A glutamate flanked by phenylalanines and a methionine marks this site on uteroglobin from the golden hamster, Mesocricetus auratus. The binder is an antibody Fv. All structures and outcomes here come from computational prediction, and none has been checked by experiment.

Target sequence: DTCPGFFQVLEFLFMGSESSYEAALKFYNPGSDLQDSGTQLKKLVDTLPQKTRMNIMKLSEIILTSPLCNQDLSV

Starting Fv: VH: EVQLVQSGAEVKKPGESLKISCKGSGYDFTRYYMGWVRQMPGKGLEWMGMIRAGTSVEYYSEKFKVQVTISADKSISTAYLQWSSLKASDTAMYYCARNLADFSRELAYWGQGTLVTVSS VL: DIVMTQTPLSLSVTPGQPASISCRSSQSVDDGDDDSFLHWYLQKPGQSPQLLIYEDSNRASGVPDRFSGSGSGTDFTLKISRVEAEDVGVYYCMQSLHLPPTFGQGTKVEIK

Computed backbone of the complex, before any changes:
Amino acid sequence: DTCPGFFQVLEFLFMGSESSYEAALKFYNPGSDLQDSGTQLKKLVDTLPQKTRMNIMKLSEIILTSPLCNQDLSV
Amino acid sequence: EVQLVQSGAEVKKPGESLKISCKGSGYDFTRYYMGWVRQMPGKGLEWMGMIRAGTSVEYYSEKFKVQVTISADKSISTAYLQWSSLKASDTAMYYCARNLADFSRELAYWGQGTLVTVSS
Amino acid sequence: DIVMTQTPLSLSVTPGQPASISCRSSQSVDDGDDDSFLHWYLQKPGQSPQLLIYEDSNRASGVPDRFSGSGSGTDFTLKISRVEAEDVGVYYCMQSLHLPPTFGQGTKVEIK
């Protein structure tokens, strides 16, 4: 089954502030190296056009709500 | 037809708690942002924050982040704006508003407003 | 926060004449090359705000074609080609590119 927390983290990554994304990551207690990598990813994502970030979220929602996704993830 | 219907006007005293509501209909409540906008008497519009009901991801303006809580109950298609302790300076009109589509941030559909009056 | 500055703050117009409202942002509200996250609202007396123009120049559903938006970067303009009595109220610009979204201070439009 799909982890609901993963989609929340994805939304923070693409649509949220850097600080809200970092707080969301810390909830999972990833350790400093993974946290730093997540922060670097966020900085790169924030260089993308807003329309691109919005479209990535729309695409993600299409995938997660597809019957094909449930089949693959449930295996 | 998209409709946003807000709870009625409130008259409160400083220090009291309050939760006002905004019920959305005519659309899939879980797939849109519901925002909250404050308008103090005789003043302009201030964006307070928003929530995506399907994910419960909340966004706040720093000015309002510690002053209010934004939440939603998707089972009844209702968003909420909540104070734990009202101040006289919270006297204002509060609007809920839904975005146009997907993950956009404009405010396309507006509720009728909830007037909150806080006085001793 | 991005500051949105509207000029003029008040405008008195003879019916049937054009009107123009400017909005300037403290930072660009363009995203990438071609997208402007600048929106216009009208709040008629005693009513909720209503969306007029989104993303610089797109009219919202039901908005008459006498309303038009233009601009880019930090400078945007709302034009009303022929002001009618029903157009009175306060006009706001809003940027939605930067968190938090922010409104201009408003432009009150009245009929002479």

Binder residues carry H: or L: for the heavy or light chain, and target residues have no prefix. Numbering is sequential along each chain and follows no antibody scheme.

That glutamate, E11, starts with hydrogen bonds from H:Y33, H:T55 and H:Y59. CDR-H3 lies against M15, M54 and M57, with K58 and E61 nearby, while CDR-L1 covers P49 to K51. Each round is compared with the parent, the best design so far.

## Round 1: three heavy-chain loops

H:Y33I + H:Y59H + H:D102Q ranks about level with the parent and is not kept. Both tyrosine hydrogen bonds to E11 disappear, and H:H59 rests on F12 instead of M15. H:Q102 exchanges a salt bridge with K58 for a hydrogen bond to E61. Either the lost bonds are dispensable or the new contacts compensate.

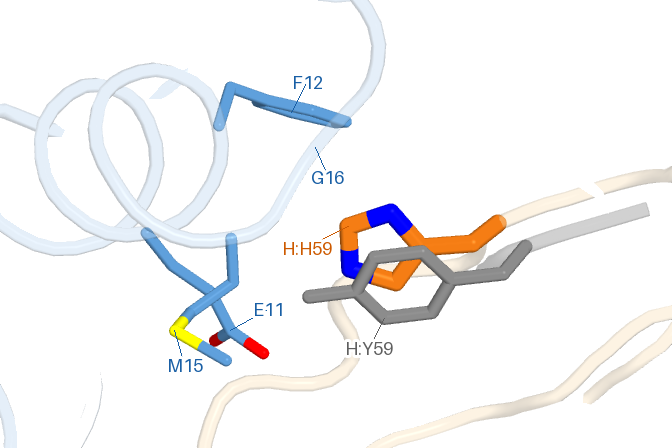
H:Y59H near E11, F12 and M15, with the old side chain gray, the new one orange and target residues blue. Throughout, dashed lines are the polar contacts of just the one model drawn; the text goes by what most predictions agree on, which may be fewer bonds.

## Round 2: partners of E11 and K51

H:Y33L + L:E55D is strongly disfavored by the calculation. In the parent, H:Y33 bonds to E11 and L:E55, in CDR-L2, pairs with K51. Leucine has no hydroxyl and aspartate has less reach, but the variant cannot be placed reliably on the target, so the cause stays unresolved.

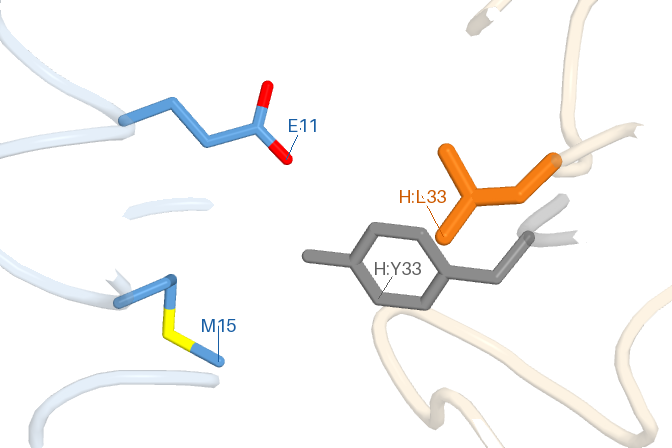
H:Y33L beside E11 and M15.

## Round 3: tryptophans in CDR-L1

H:R52N + L:D31W + L:D35W ranks far worse. The swaps remove an arginine paired with E61, an aspartate bonded to the backbone of Q50 and K51, and another lying against K51. Bulky rings may fit this polar loop poorly, though no trustworthy complex emerges to single out any swap.

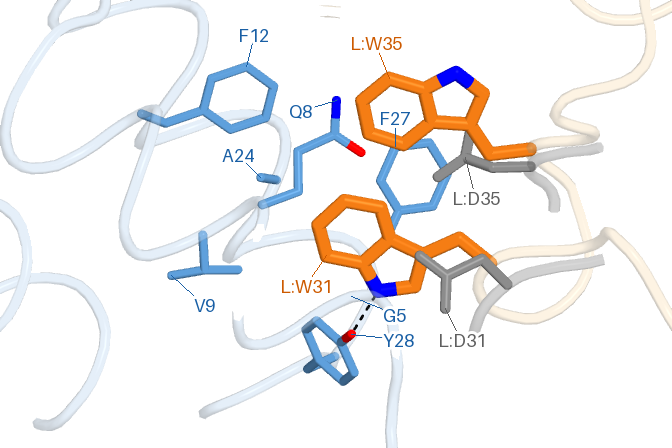
L:D31W + L:D35W, with the old binder laid onto the new pose, near Q8, F12, F27 and Y28.

## Round 4: a hydroxyl in CDR-H3

With H:F103Y, predicted affinity increases. The ring keeps its place against M15, M54 and M57, now also meets K58 and E61, and forms a hydrogen bond to E61. Tyrosine plausibly suits a hydrophobic patch with a charged rim. This design becomes the parent.

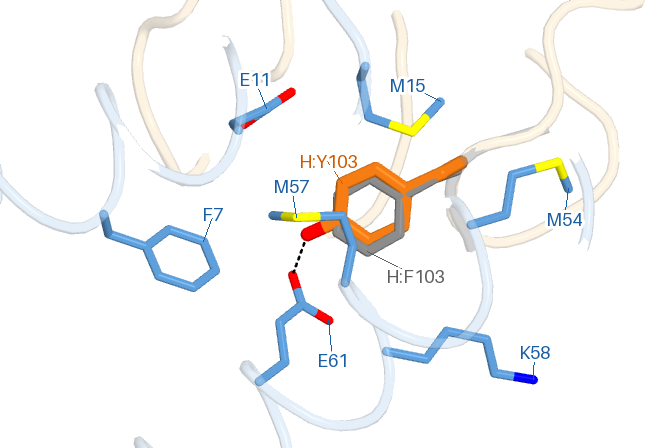
H:F103Y among M15, M54, M57, K58 and E61.

## Round 5: a glycine in CDR-H2

H:G54F leaves predicted affinity essentially unchanged. Glycine has no lasting contact, whereas phenylalanine reaches F7, E61, L64 and T65. There appears to be room for a ring, but covering this extra surface brings no net gain, and the glycine stays.

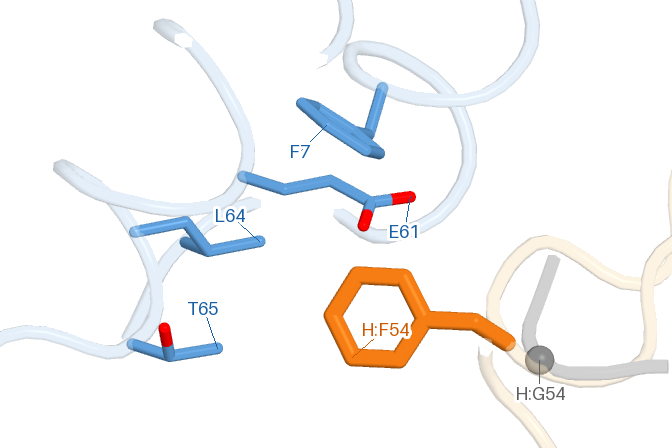
H:G54F with F7, E61, L64 and T65.

## Round 6: partners of E61

The calculation is indifferent to H:R52H + H:Y103F, so the parent stands. E61 loses both the arginine's salt bridge and the tyrosine's hydrogen bond, while H:H52 settles against E11 and H:F103 still covers the methionines. Given round 4, histidine may offset the missing hydroxyl, although it is not tested alone.

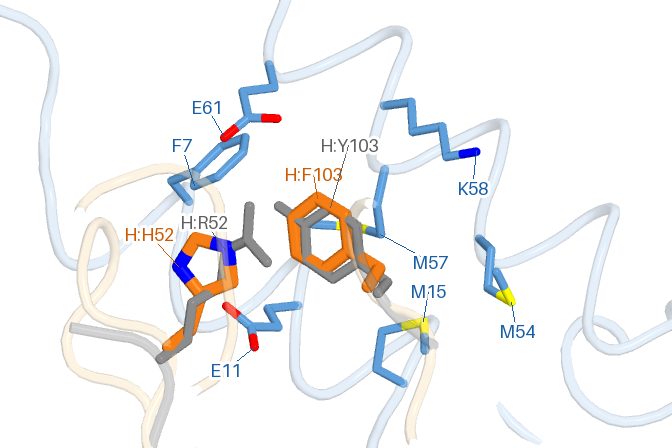
H:R52H + H:Y103F around E11, M15, M54, M57 and E61.

## Round 7: CDR-H1 and CDR-H3

H:R31A + H:S104Y is predicted to bind about as well as the parent and is set aside. Alanine gives up the salt bridge to E61, while tyrosine leans on M54, which serine only grazes. The pairing of L:E55 with K51 also goes. Added hydrophobic contact may balance the lost charge pairs.

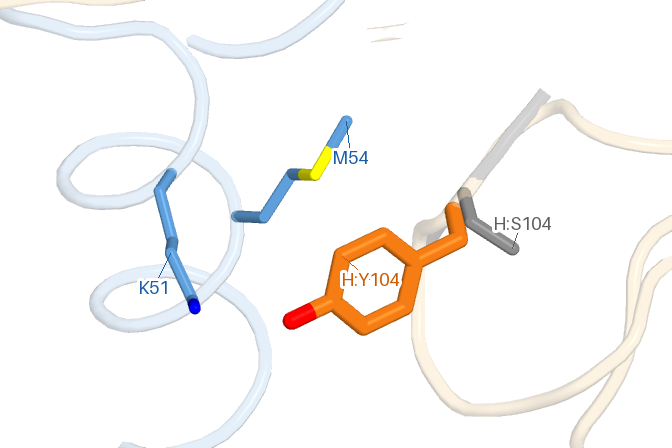
H:S104Y next to K51 and M54.

## Round 8: both ends of the site

Predicted affinity decreases with H:T55L + L:D31M + L:F37E, and the binder shifts on the target. H:L55 loses threonine's bonds to Q8 and E11 and lies against F7, E61, L64 and T65. L:M31 trades a bond to the Q50 backbone and a salt bridge with R53 for packing against M15, G16 and R53. L:E37 only brushes Q50, where phenylalanine covers Q50 and K51. Any of these losses could contribute.

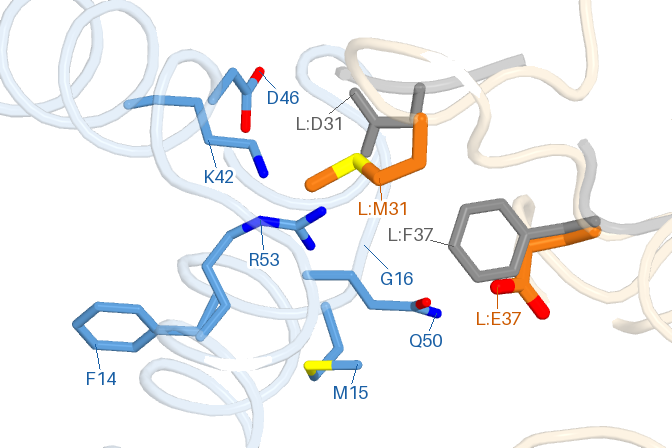
L:D31M + L:F37E, with the old binder laid onto the new pose, near M15, G16, Q50 and R53.

## Round 9: around E11 and K51

H:Y33K + H:R52H + L:D35W makes little difference to the ranking and is not carried forward. H:K33 and H:H52 merely skim the target, without their predecessors' bonds to E11 and E61, and H:Y103 loses its bond to E61. L:W35 stays against K51 but cannot form a salt bridge. Its tolerance here suggests that it does not explain round 3 alone.

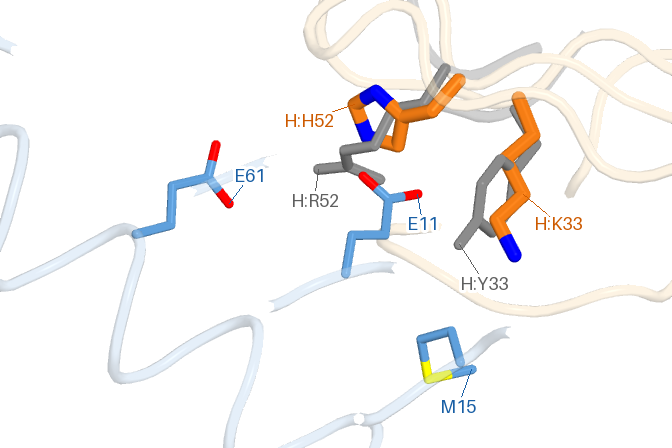
H:Y33K + H:R52H near E11, M15 and E61.

## Round 10: a charge reversal and two aliphatic side chains

H:G54L + H:E58I + H:R105E is predicted to bind far worse, and its placement is too uncertain to interpret. In the parent, H:G54 and H:E58 make little or no contact, whereas H:R105 bonds to the M15 backbone. Glutamate cannot donate that bond, which makes the reversal a reasonable but unproven suspect.

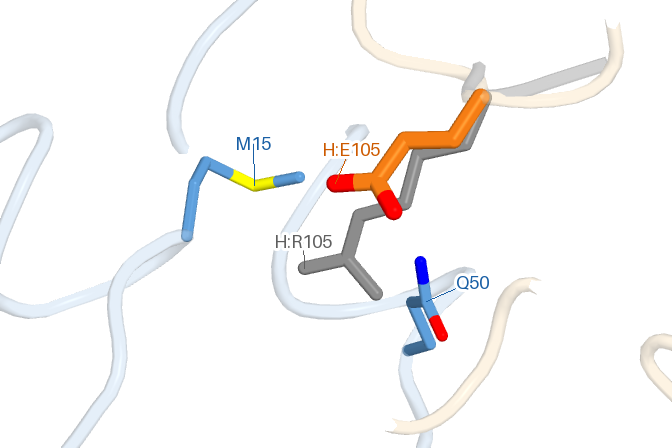
H:R105E with M15 and Q50.

## Round 11: the CDR-H2 threonine

On its own, H:T55G ranks worse. The backbone hydrogen bond to Q8 survives, but the contact with F7 and the hydrogen bond to E11 vanish, and H:R52 turns from E61 to E11. Threonine probably fits because it offers both a methyl group and a hydroxyl, a combination that glycine and round 8's leucine lack.

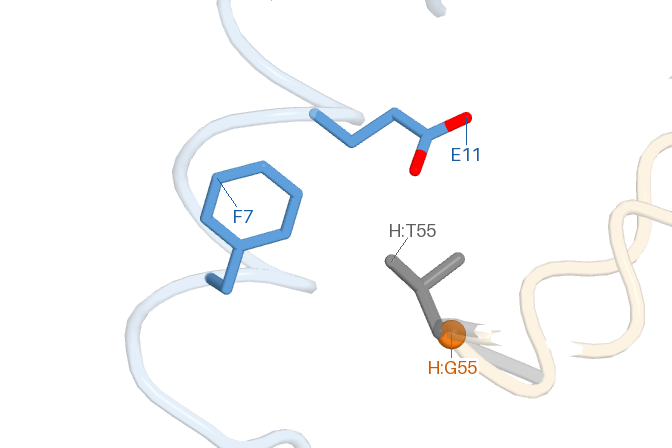
H:T55G beside F7 and E11.

## Round 12: the edges of the interface

H:R31K + H:A101E + L:G32S is favored by the calculation and becomes the parent. Unlike glycine, L:S32 engages the target, bonding to the T47 backbone, and neighboring L:D33 now meets P49. H:K31 drops the salt bridge to E61, and H:E101, like alanine, has no stable partner. H:D102 loses its pairing with K58 and sits near the like-charged E61. The CDR-L1 contacts are the most visible explanation, but the swaps are not separated.

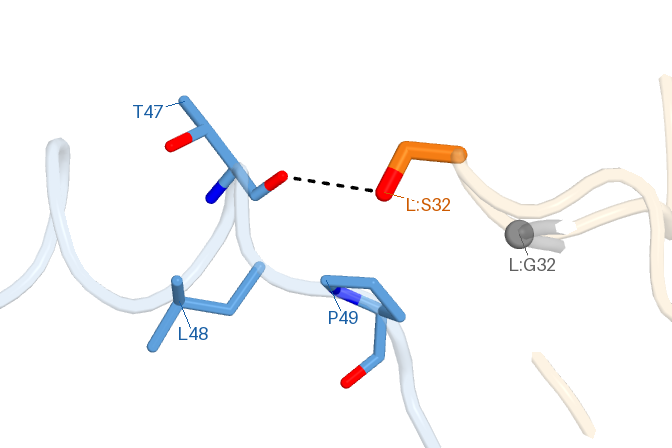
L:G32S alongside T47, L48 and P49.

## Round 13: a histidine and a tryptophan

H:R52H + L:F37W is predicted to bind better, and both swaps are kept. The larger ring of L:W37 retains Q50 and K51 and extends to M54. H:H52 gives up the salt bridge to E61, which H:K31 takes over, and H:E101 replaces L:E55 as the partner of K51. The gain may come from broader packing, rearranged charge pairs or both.

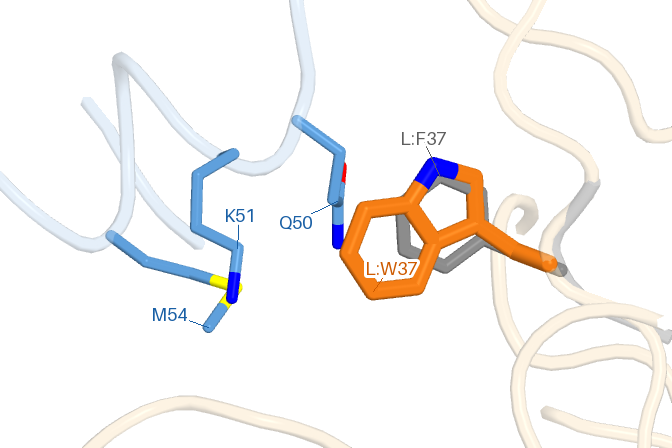
L:F37W against Q50, K51 and M54.

## Round 14: two acids and a CDR-L3 leucine

The calculation disfavors H:E101M + L:D33I + L:L97Y. H:E101 pairs with K51 and K58 and touches M54, but methionine holds none of these contacts. L:I33 and L:Y97 keep the existing contacts with P49 and Q50, respectively, while H:Y103 loses its bond to E61. Removing the acid between the lysines seems the likeliest cause, though it is not isolated.

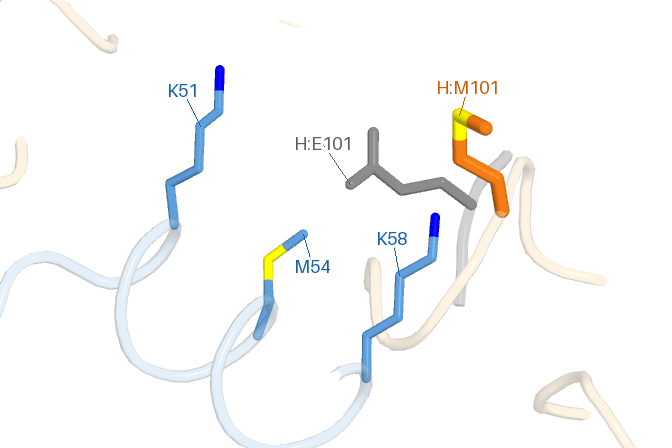
H:E101M near K51, M54 and K58.

## The resulting design

The best design is that of round 13, carrying H:R31K + H:R52H + H:A101E + H:F103Y + L:G32S + L:F37W. It ranks far better than the start, and its interface is predicted with confidence.

Final Fv: VH: EVQLVQSGAEVKKPGESLKISCKGSGYDFTKYYMGWVRQMPGKGLEWMGMIHAGTSVEYYSEKFKVQVTISADKSISTAYLQWSSLKASDTAMYYCARNLEDYSRELAYWGQGTLVTVSS VL: DIVMTQTPLSLSVTPGQPASISCRSSQSVDDSDDDSWLHWYLQKPGQSPQLLIYEDSNRASGVPDRFSGSGSGTDFTLKISRVEAEDVGVYYCMQSLHLPPTFGQGTKVEIK

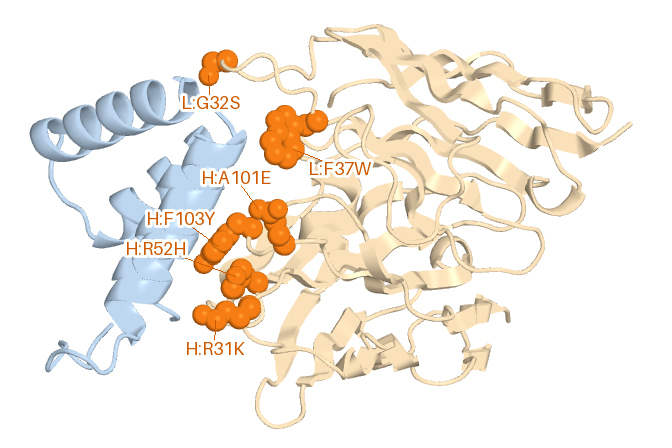
The whole final complex, with the target pale blue, the binder pale orange and side chains that differ from the start as orange spheres.

## What the target wants

The predictions most clearly favor H:T55, a small hydroxyl-bearing side chain against F7 and E11, and H:Y103, an aromatic ring on the methionines with a polar tip toward E61. Single swaps support both. Combined swaps point to an acid at H:101 between K51 and K58, a large aromatic at L:37 over Q50, K51 and M54, and a small hydrogen-bonding residue at L:32 near T47. Histidine is accepted at H:52, while extra aromatic bulk at H:54 or H:104 shows no net benefit in the designs tried.

The predictions argue against stripping the side chain from H:T55. Less certainly, they disfavor hydrophobic replacements for L:D31 or H:E101, acids in place of H:R105 or the L:37 aromatic, and the pair H:Y33L + L:E55D.